# Designing a nanobody against a Nevskiaceae glutaredoxin family protein

The target, a glutaredoxin family protein from Nevskiaceae: MATADFILLGRPECHLCEDFEAELRAHWPADGALQLRVADVDDRGEWRMRYGARIPVLLDADGEVALEGRFDLQRWQAVCARVQNRGG

The starting nanobody (both chains numbered sequentially): QVQLVESGGGLVQPGGSLRLSCAASGFTSSDYLNYWVRQAPGKGPEWLSHMSRRDGRAKYTDSVKGRFTISRDNAKNTLYLQMNSLKPDDTAVYYCVAAPSSFSSEDYWGQGTQVTVSS

A model of the two together, with the target as the first chain:
């Protein structure tokens, strides 16, 4: 099953979403340990209802919000440190 | 199919200028989120600037704002980074990156071009 470690929710014409995407991709770990899915928040009714007014929203593998709004490198680094322990 | 080719790097004195080019083939640049990333020796990659799909809005990281300008020539399918007032701390390999629509996990990277700022 193709599973993503993170899902970035946004819309194609959302400038804040594009800002977040560019910064996230530029700081994505190069070792291939984490998988990113980029998705339209309107693809599912549950996403639209919960996140449609909050995008961009980055969800982790548990469906919890890891980051939202503006990209923050320090918070992203902390998130990566927590998630890379796959033994847990 | 998709290719990005960077050029324009080199050795420059502090306070100098360079213009990097990123020629794209296999896609129309305005359909993609285009951005510049640099990687200095011993450091992780750093996002510098991006240009929004279609409308071409630009945003910059604070350390380059006012000194670097991203632009796109849609007729030539080429992305540019004009770098002015260069500092030794700007020394890095500079990469041009293109990400397709927000429905794809893939992005495409150029080979990188070296910029060295040294007196």

All structures and binding outcomes here are computational predictions, and none was measured in an assay.

## CDR2 and CDR3

With Arg53 to Asp in CDR2 and Ser102 to Phe in CDR3, the binder was expected to bind less tightly than the starting design, the initial baseline. Arg53 had formed salt bridges with the target's Glu18 and Glu21, while Ser102 had no steady contact. The variant gave no reliable pose. Placing a negative charge beside those glutamates was a plausible cause.

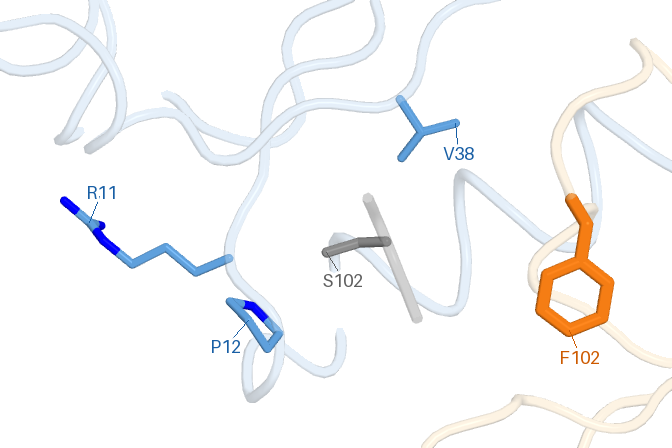
Ser102 to Phe on the earlier pose, with the old side chain gray, the new one orange, and target Arg11, Pro12 and Val38 blue. Here and below, any dashes link polar atoms that lie close in one sampled model; the text goes by what most predictions agree on, which may be fewer bonds.

With Ser52 to His, Ala99 to Val and Phe103 to Trp, the complex seemed more tightly bound in the prediction. His52 traded serine's hydrogen bond to target Glu18 for one to Asp19, and rested against His15 and Glu18. Val99 stayed against the target's Arg25, while the larger Trp103 ring reached beyond Pro12 and Asp40 to Arg11, Val38 and Ala39. The broader packing may have offset a lost salt bridge between binder Asp107 and Arg25. This became the baseline.

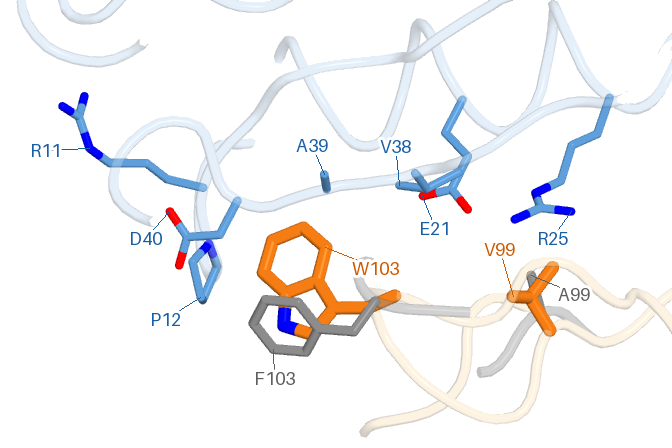
Phe103 to Trp and Ala99 to Val, with target residues including Pro12, Arg25 and Val38.

Asp55 to Gly with Ser102 to Val was worth a look, because it sharply impaired predicted binding. No dependable pose emerged. Ser102 had only grazed the target's Val38, but Asp55 had hydrogen-bonded to His15, a job that glycine has no side chain to do.

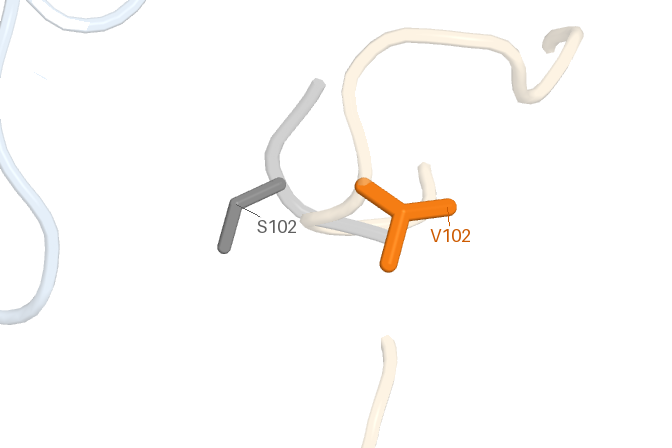
Ser102 to Val, overlaid on the earlier pose.

## CDR1 and the neighboring loops

With Leu33 to Lys, Arg57 to Gln and Asp107 to Trp, the binder was expected to bind far less tightly, and its placement became uncertain. Leu33 had lain against target Glu21 and Ala22, Arg57 had hydrogen-bonded to His15, and Asp107 had just brushed Arg25. Lysine may have fitted poorly in leucine's spot, though any of the three could have been responsible.

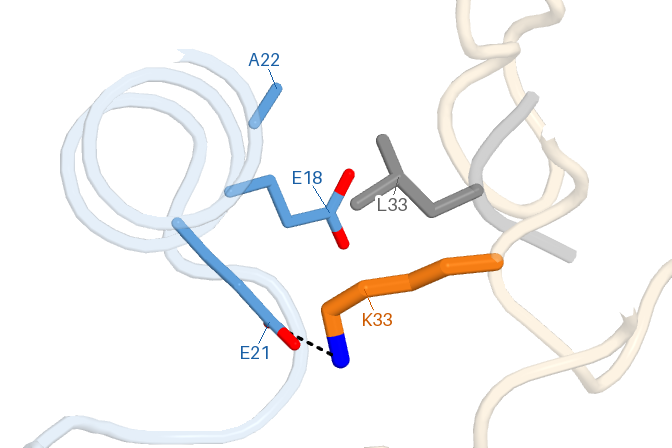
Leu33 to Lys, with target Glu18, Glu21 and Ala22.

With Met51 to Thr and Asp55 to Lys, the modelled complex seemed much more loosely bound and had no trustworthy pose. Met51 had hardly reached the target's Glu18. Suspicion fell more on position 55, where a long, positive side chain replaced the short carboxylate that had bonded to target His15.

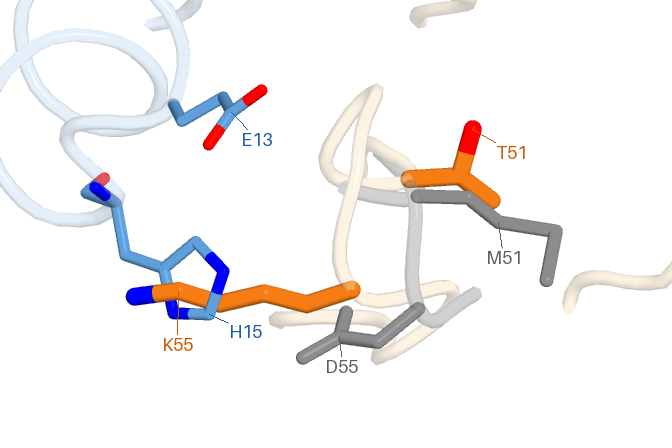
Asp55 to Lys and Met51 to Thr on the earlier pose, with target Glu13 and His15.

Asn34 to Met with Ser102 to Val improved predicted binding and became the baseline. Neither residue at position 34 made steady contact, whereas Val102 settled against the target's Pro12, a natural nonpolar partner. The same valine had accompanied Gly55 earlier, which suggested that losing Asp55 explained that setback.

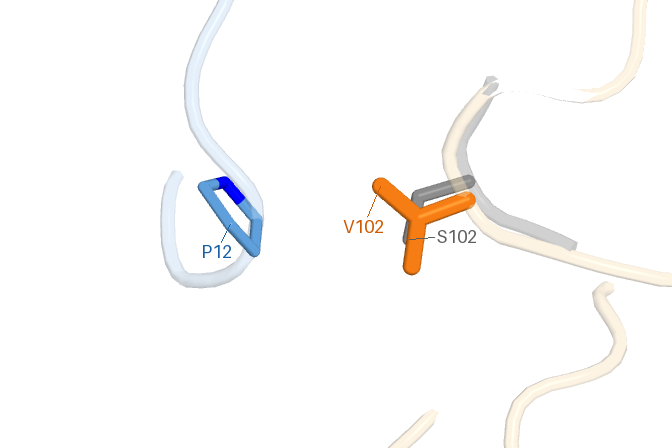
Ser102 to Val, with target Pro12.

## Around the target's His15 and Asp19

With Asp55 to Tyr and Lys59 to Ala, the binder was expected to bind much less tightly. No convincing pose remained. A bulky ring replaced the hydrogen-bond partner of target His15, and alanine was probably too short to lie against Asp19 as Lys59 had.

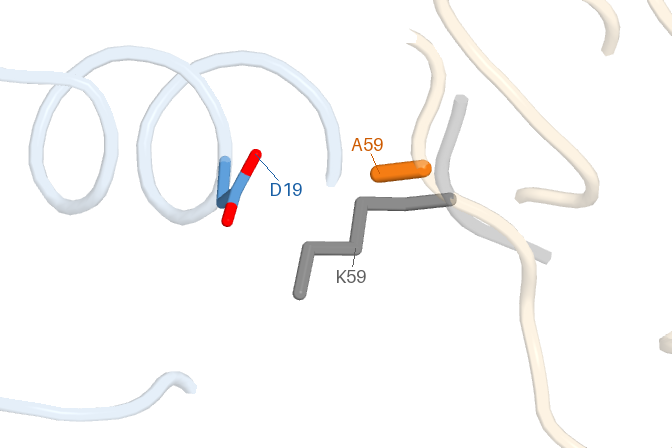
Lys59 to Ala, with target Asp19.

With His52 to Ser and Asp107 to Leu, the predicted complex seemed more loosely bound. His52 had packed against target His15 and hydrogen-bonded to Asp19, while the smaller serine only skimmed His15 and Glu18. Leu107 still leaned on Arg25 but could not form the salt bridge that Asp107 had regained in this baseline. Either loss could have mattered.

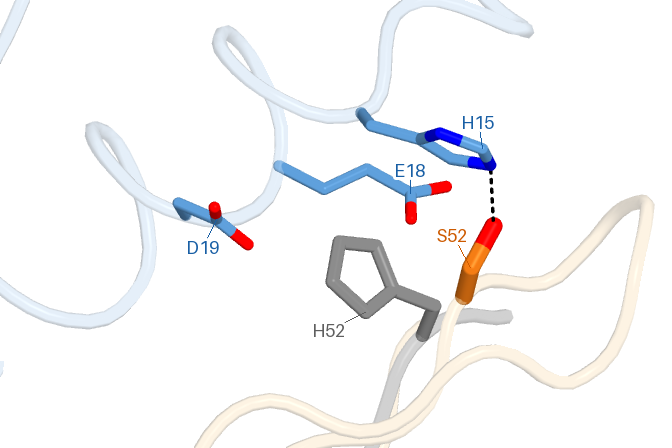
His52 to Ser, with target His15, Glu18 and Asp19.

His50 to Val was informative, because on its own it severely impaired predicted binding and left the pose unresolved. This CDR2 histidine had hydrogen-bonded to target Asp19 and nestled against Asp19 and Ala22. Valine is shorter and its side chain cannot hydrogen-bond, so the site appeared to need histidine's shape, polarity or both.

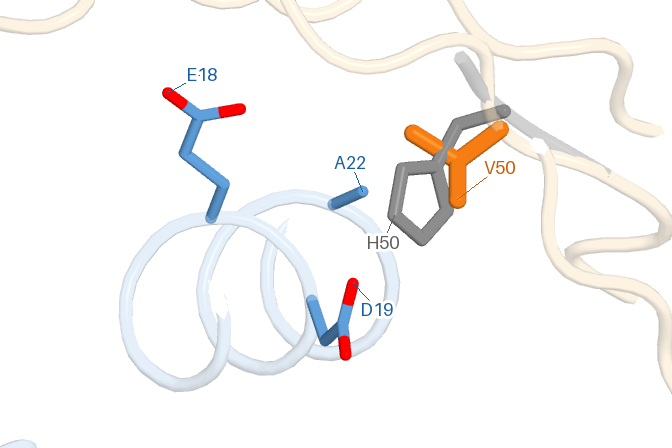
His50 to Val on the earlier pose, with target Glu18, Asp19 and Ala22.

## The Pro12 patch and the acidic helix

With His52 to Ser, Trp103 to Tyr and Asp107 to Leu, the binder was expected to bind less tightly. Ser52 and Leu107 gave up the same bonds as before. Tyr103 added a hydrogen bond to target Asp40 but no longer covered Gly10 and Arg11. Binder Arg57 gained a salt bridge to Asp19, while framework residues Val37 and Trp47 lost packing against Ala26 and Ala22, respectively. The new polar contacts apparently did not compensate.

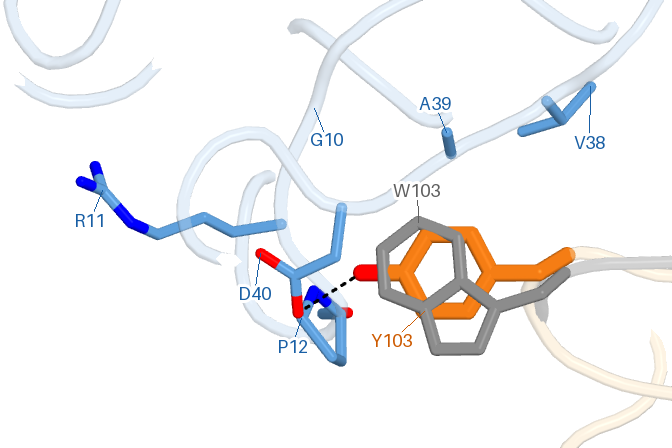
Trp103 to Tyr, with target Gly10 to Pro12 and Val38 to Asp40.

With His50 to Tyr, Arg54 to Lys and Val102 to Ile, the complex seemed far looser in the model, with no credible pose. Previously, His50 had bonded to target Asp19, Arg54 had formed a salt bridge with Glu13, and Val102 had touched Pro12. The latter two substitutions were conservative, making the larger ring at sensitive position 50 the likeliest culprit.

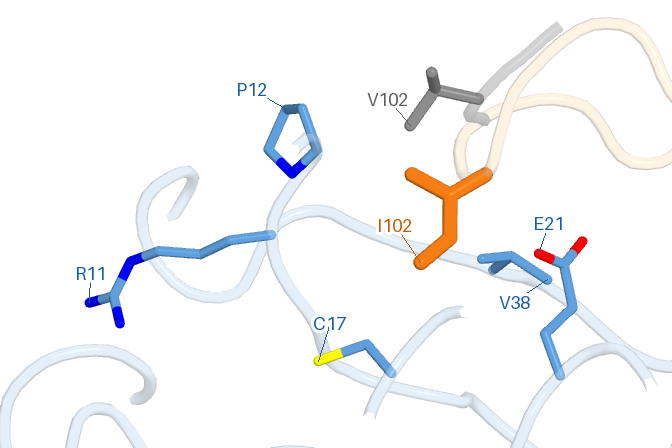
Val102 to Ile, with target residues including Pro12, Cys17 and Val38.

Leu33 to Phe, Asp55 to Glu and Ser104 to Ala together greatly impaired predicted binding, and the binder could not be placed reliably. Leu33 had rested on target Glu21, Asp55 had bonded to His15, and the backbone of Ser104 had bonded to Arg25. Glutamate kept the charge at position 55, so perhaps length mattered there, though phenylalanine might equally have crowded the helix.

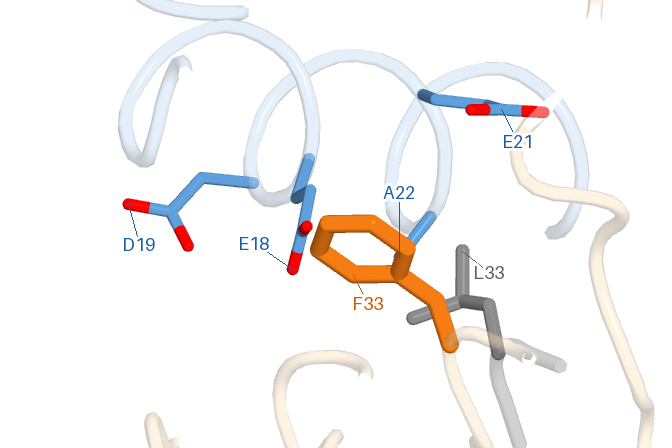
Leu33 to Phe on the earlier pose, with target Glu18, Asp19, Glu21 and Ala22.

With Val102 to Ser and Trp103 to Phe, the binder was expected to bind about as tightly, and the baseline stayed. Ser102 scarcely reached target Pro12, and binder Trp47 lost contact with Ala22. Phe103, however, kept tryptophan's footprint apart from Gly10, suggesting that either ring could cover this patch.

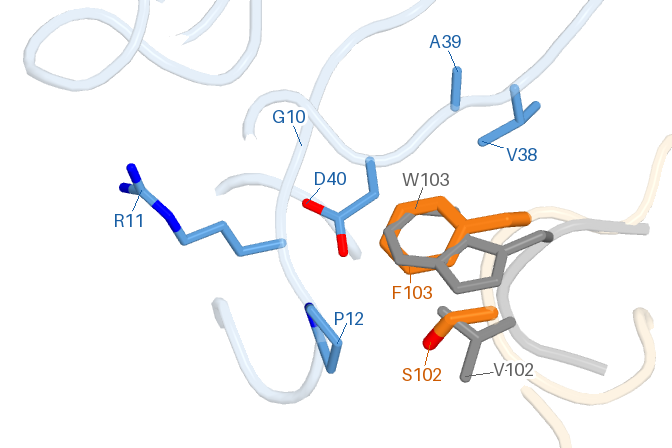
Trp103 to Phe and Val102 to Ser, with target Gly10 to Pro12 and Val38 to Asp40.

With Arg53 to Gly, Lys59 to Tyr and Ser104 to Asn, the computed complex seemed much more loosely bound and lacked a clear pose. Arg53 had gripped target Glu18 and Glu21, Lys59 had lain against Asp19, and Ser104 had bonded to Arg25 through its backbone. Removing two positive charges facing an acidic helix probably contributed.

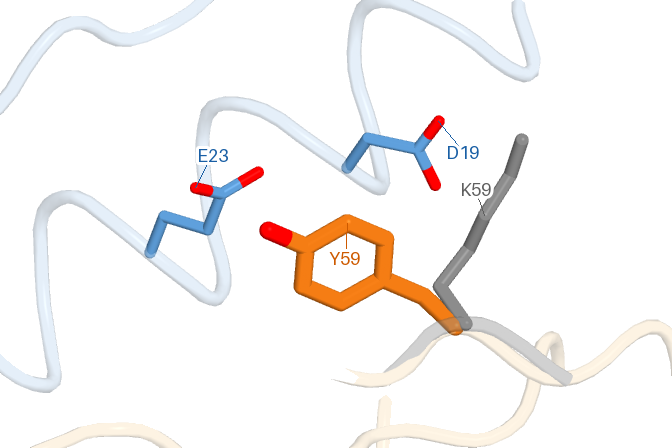
Lys59 to Tyr on the earlier pose, with target Asp19 and Glu23.

## Around the target's Arg25

Ser29 to Ile, Pro100 to Leu and Ser101 to Gly deserved attention, because together they greatly improved predicted binding. None of the original residues had steady contact, nor did Ile29 or Leu100. However, the backbones of Gly101 and Val102 now hydrogen-bonded to target Arg25. Binder Tyr35 shifted from Ala22 to Arg25, and His52 gained packing against Glu18, although the framework lost some contacts. Removing a rigid proline and adding a flexible glycine may have let CDR3 reshape. This became the baseline.

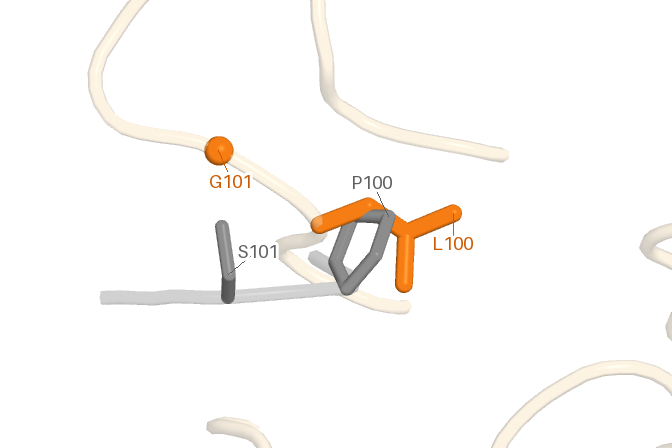
Ser101 to Gly and Pro100 to Leu, with the old binder overlaid on the new pose.

With Gly101 to Asp alone, the binder was expected to bind far less tightly. Despite its complementary charge, Asp101 made only glancing contact with target Arg25, and its backbone bond was gone. Ser104 picked up such a bond, but binder Tyr35, Val102 and Trp103 lost packing against Arg25, Val38 and Ala4, respectively. The loop probably needed a shape that glycine adopts more easily.

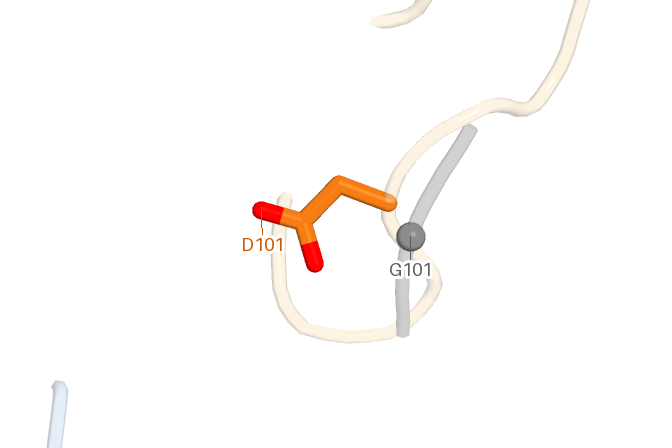
Gly101 to Asp in CDR3.

With Asp107 to Leu alone, the modelled complex seemed more tightly bound, giving a new baseline. The salt bridge to target Arg25 disappeared, and leucine hardly touched that residue. Binder Tyr35 and Trp47 traded some packing for hydrogen bonds to the backbones of Ala22 and Ala26, respectively, so the benefit may have been indirect. Both earlier Leu107 variants had also carried Ser52 and the older CDR3, either of which could explain their poorer showing.

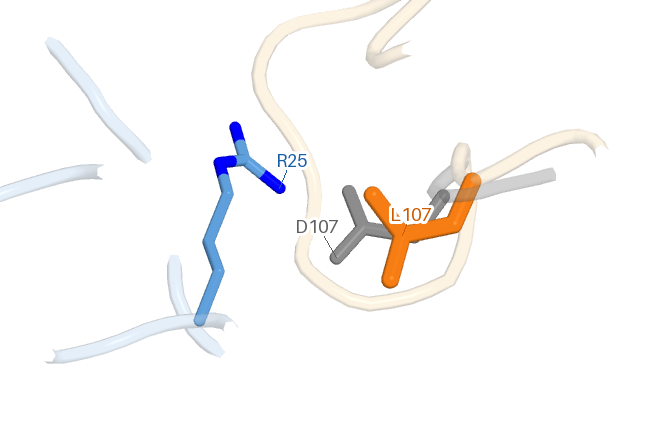
Asp107 to Leu, with target Arg25.

## The helix face from His15 to Ala22

Tyr35 to Arg, His50 to Asp and Asp55 to Tyr together strongly impaired predicted binding, leaving no well-defined pose. The original side chains had hydrogen-bonded to the target's Ala22 backbone, Asp19 and His15, respectively. Besides disturbing these partners, the variant placed a carboxylate where Asp19 would likely repel it.

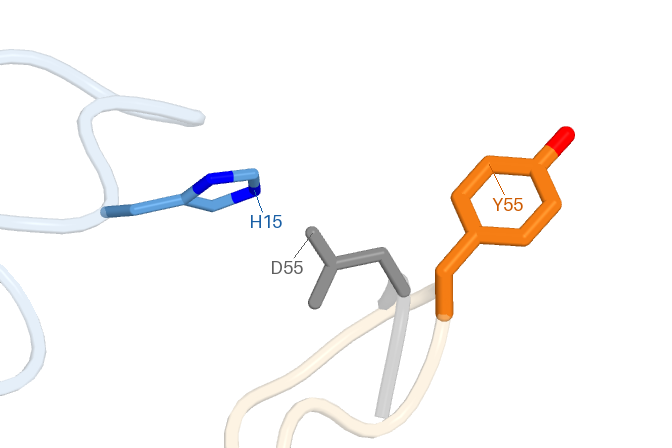
Asp55 to Tyr on the earlier pose, with target His15.

## What this target wants

The best design carried Ile29, Met34, His52, Val99, Leu100, Gly101, Val102, Trp103 and Leu107, and was predicted to bind far better than the start, with a confidently modelled interface.

Its sequence: QVQLVESGGGLVQPGGSLRLSCAASGFTISDYLMYWVRQAPGKGPEWLSHMHRRDGRAKYTDSVKGRFTISRDNAKNTLYLQMNSLKPDDTAVYYCVAVLGVWSSELYWGQGTQVTVSS

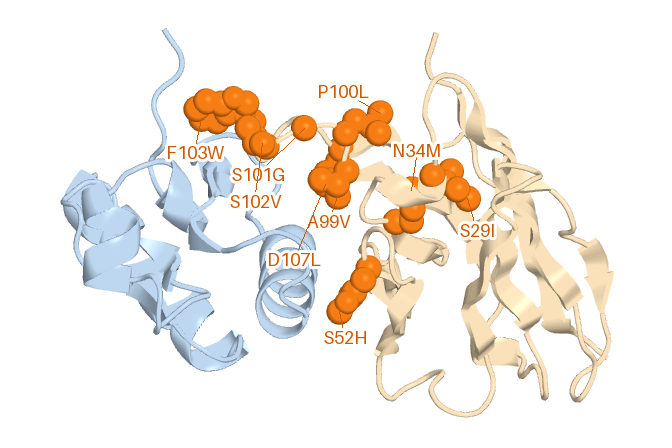
The final complex, with the target pale blue, the binder pale orange and the changed side chains as orange spheres.

Along the target's acidic helix, the predictions favored a polar, positively charged CDR2: histidines at 50 and 52 for Asp19, Arg53 for Glu18 and Glu21, and Lys59 for Asp19. Binder Asp55 and Arg57 held His15. Every variant replacing Asp55 fared much worse, though each carried other substitutions. Further along, binder Leu33 supplied nonpolar packing against Glu21 and Ala22, while Tyr35 and Trp47 bonded to the helix backbone.

In CDR3, the predictions favored glycine at 101, a small nonpolar residue at 99 and an aromatic ring at 103. In the final model, Trp103 had moved from the Pro12 patch to the target's N-terminus, Leu36 and Arg37, while Val102 and Ser104 paired backbones with Val38 and Leu36. Target Arg25 appeared better served by backbone hydrogen bonds than by aspartate at 101 or 107.

The predictions argued against replacing His50 or Gly101 and, less directly, against altering Asp55, shrinking His52 or stripping positive charge from the side of CDR2 that faces the acidic helix.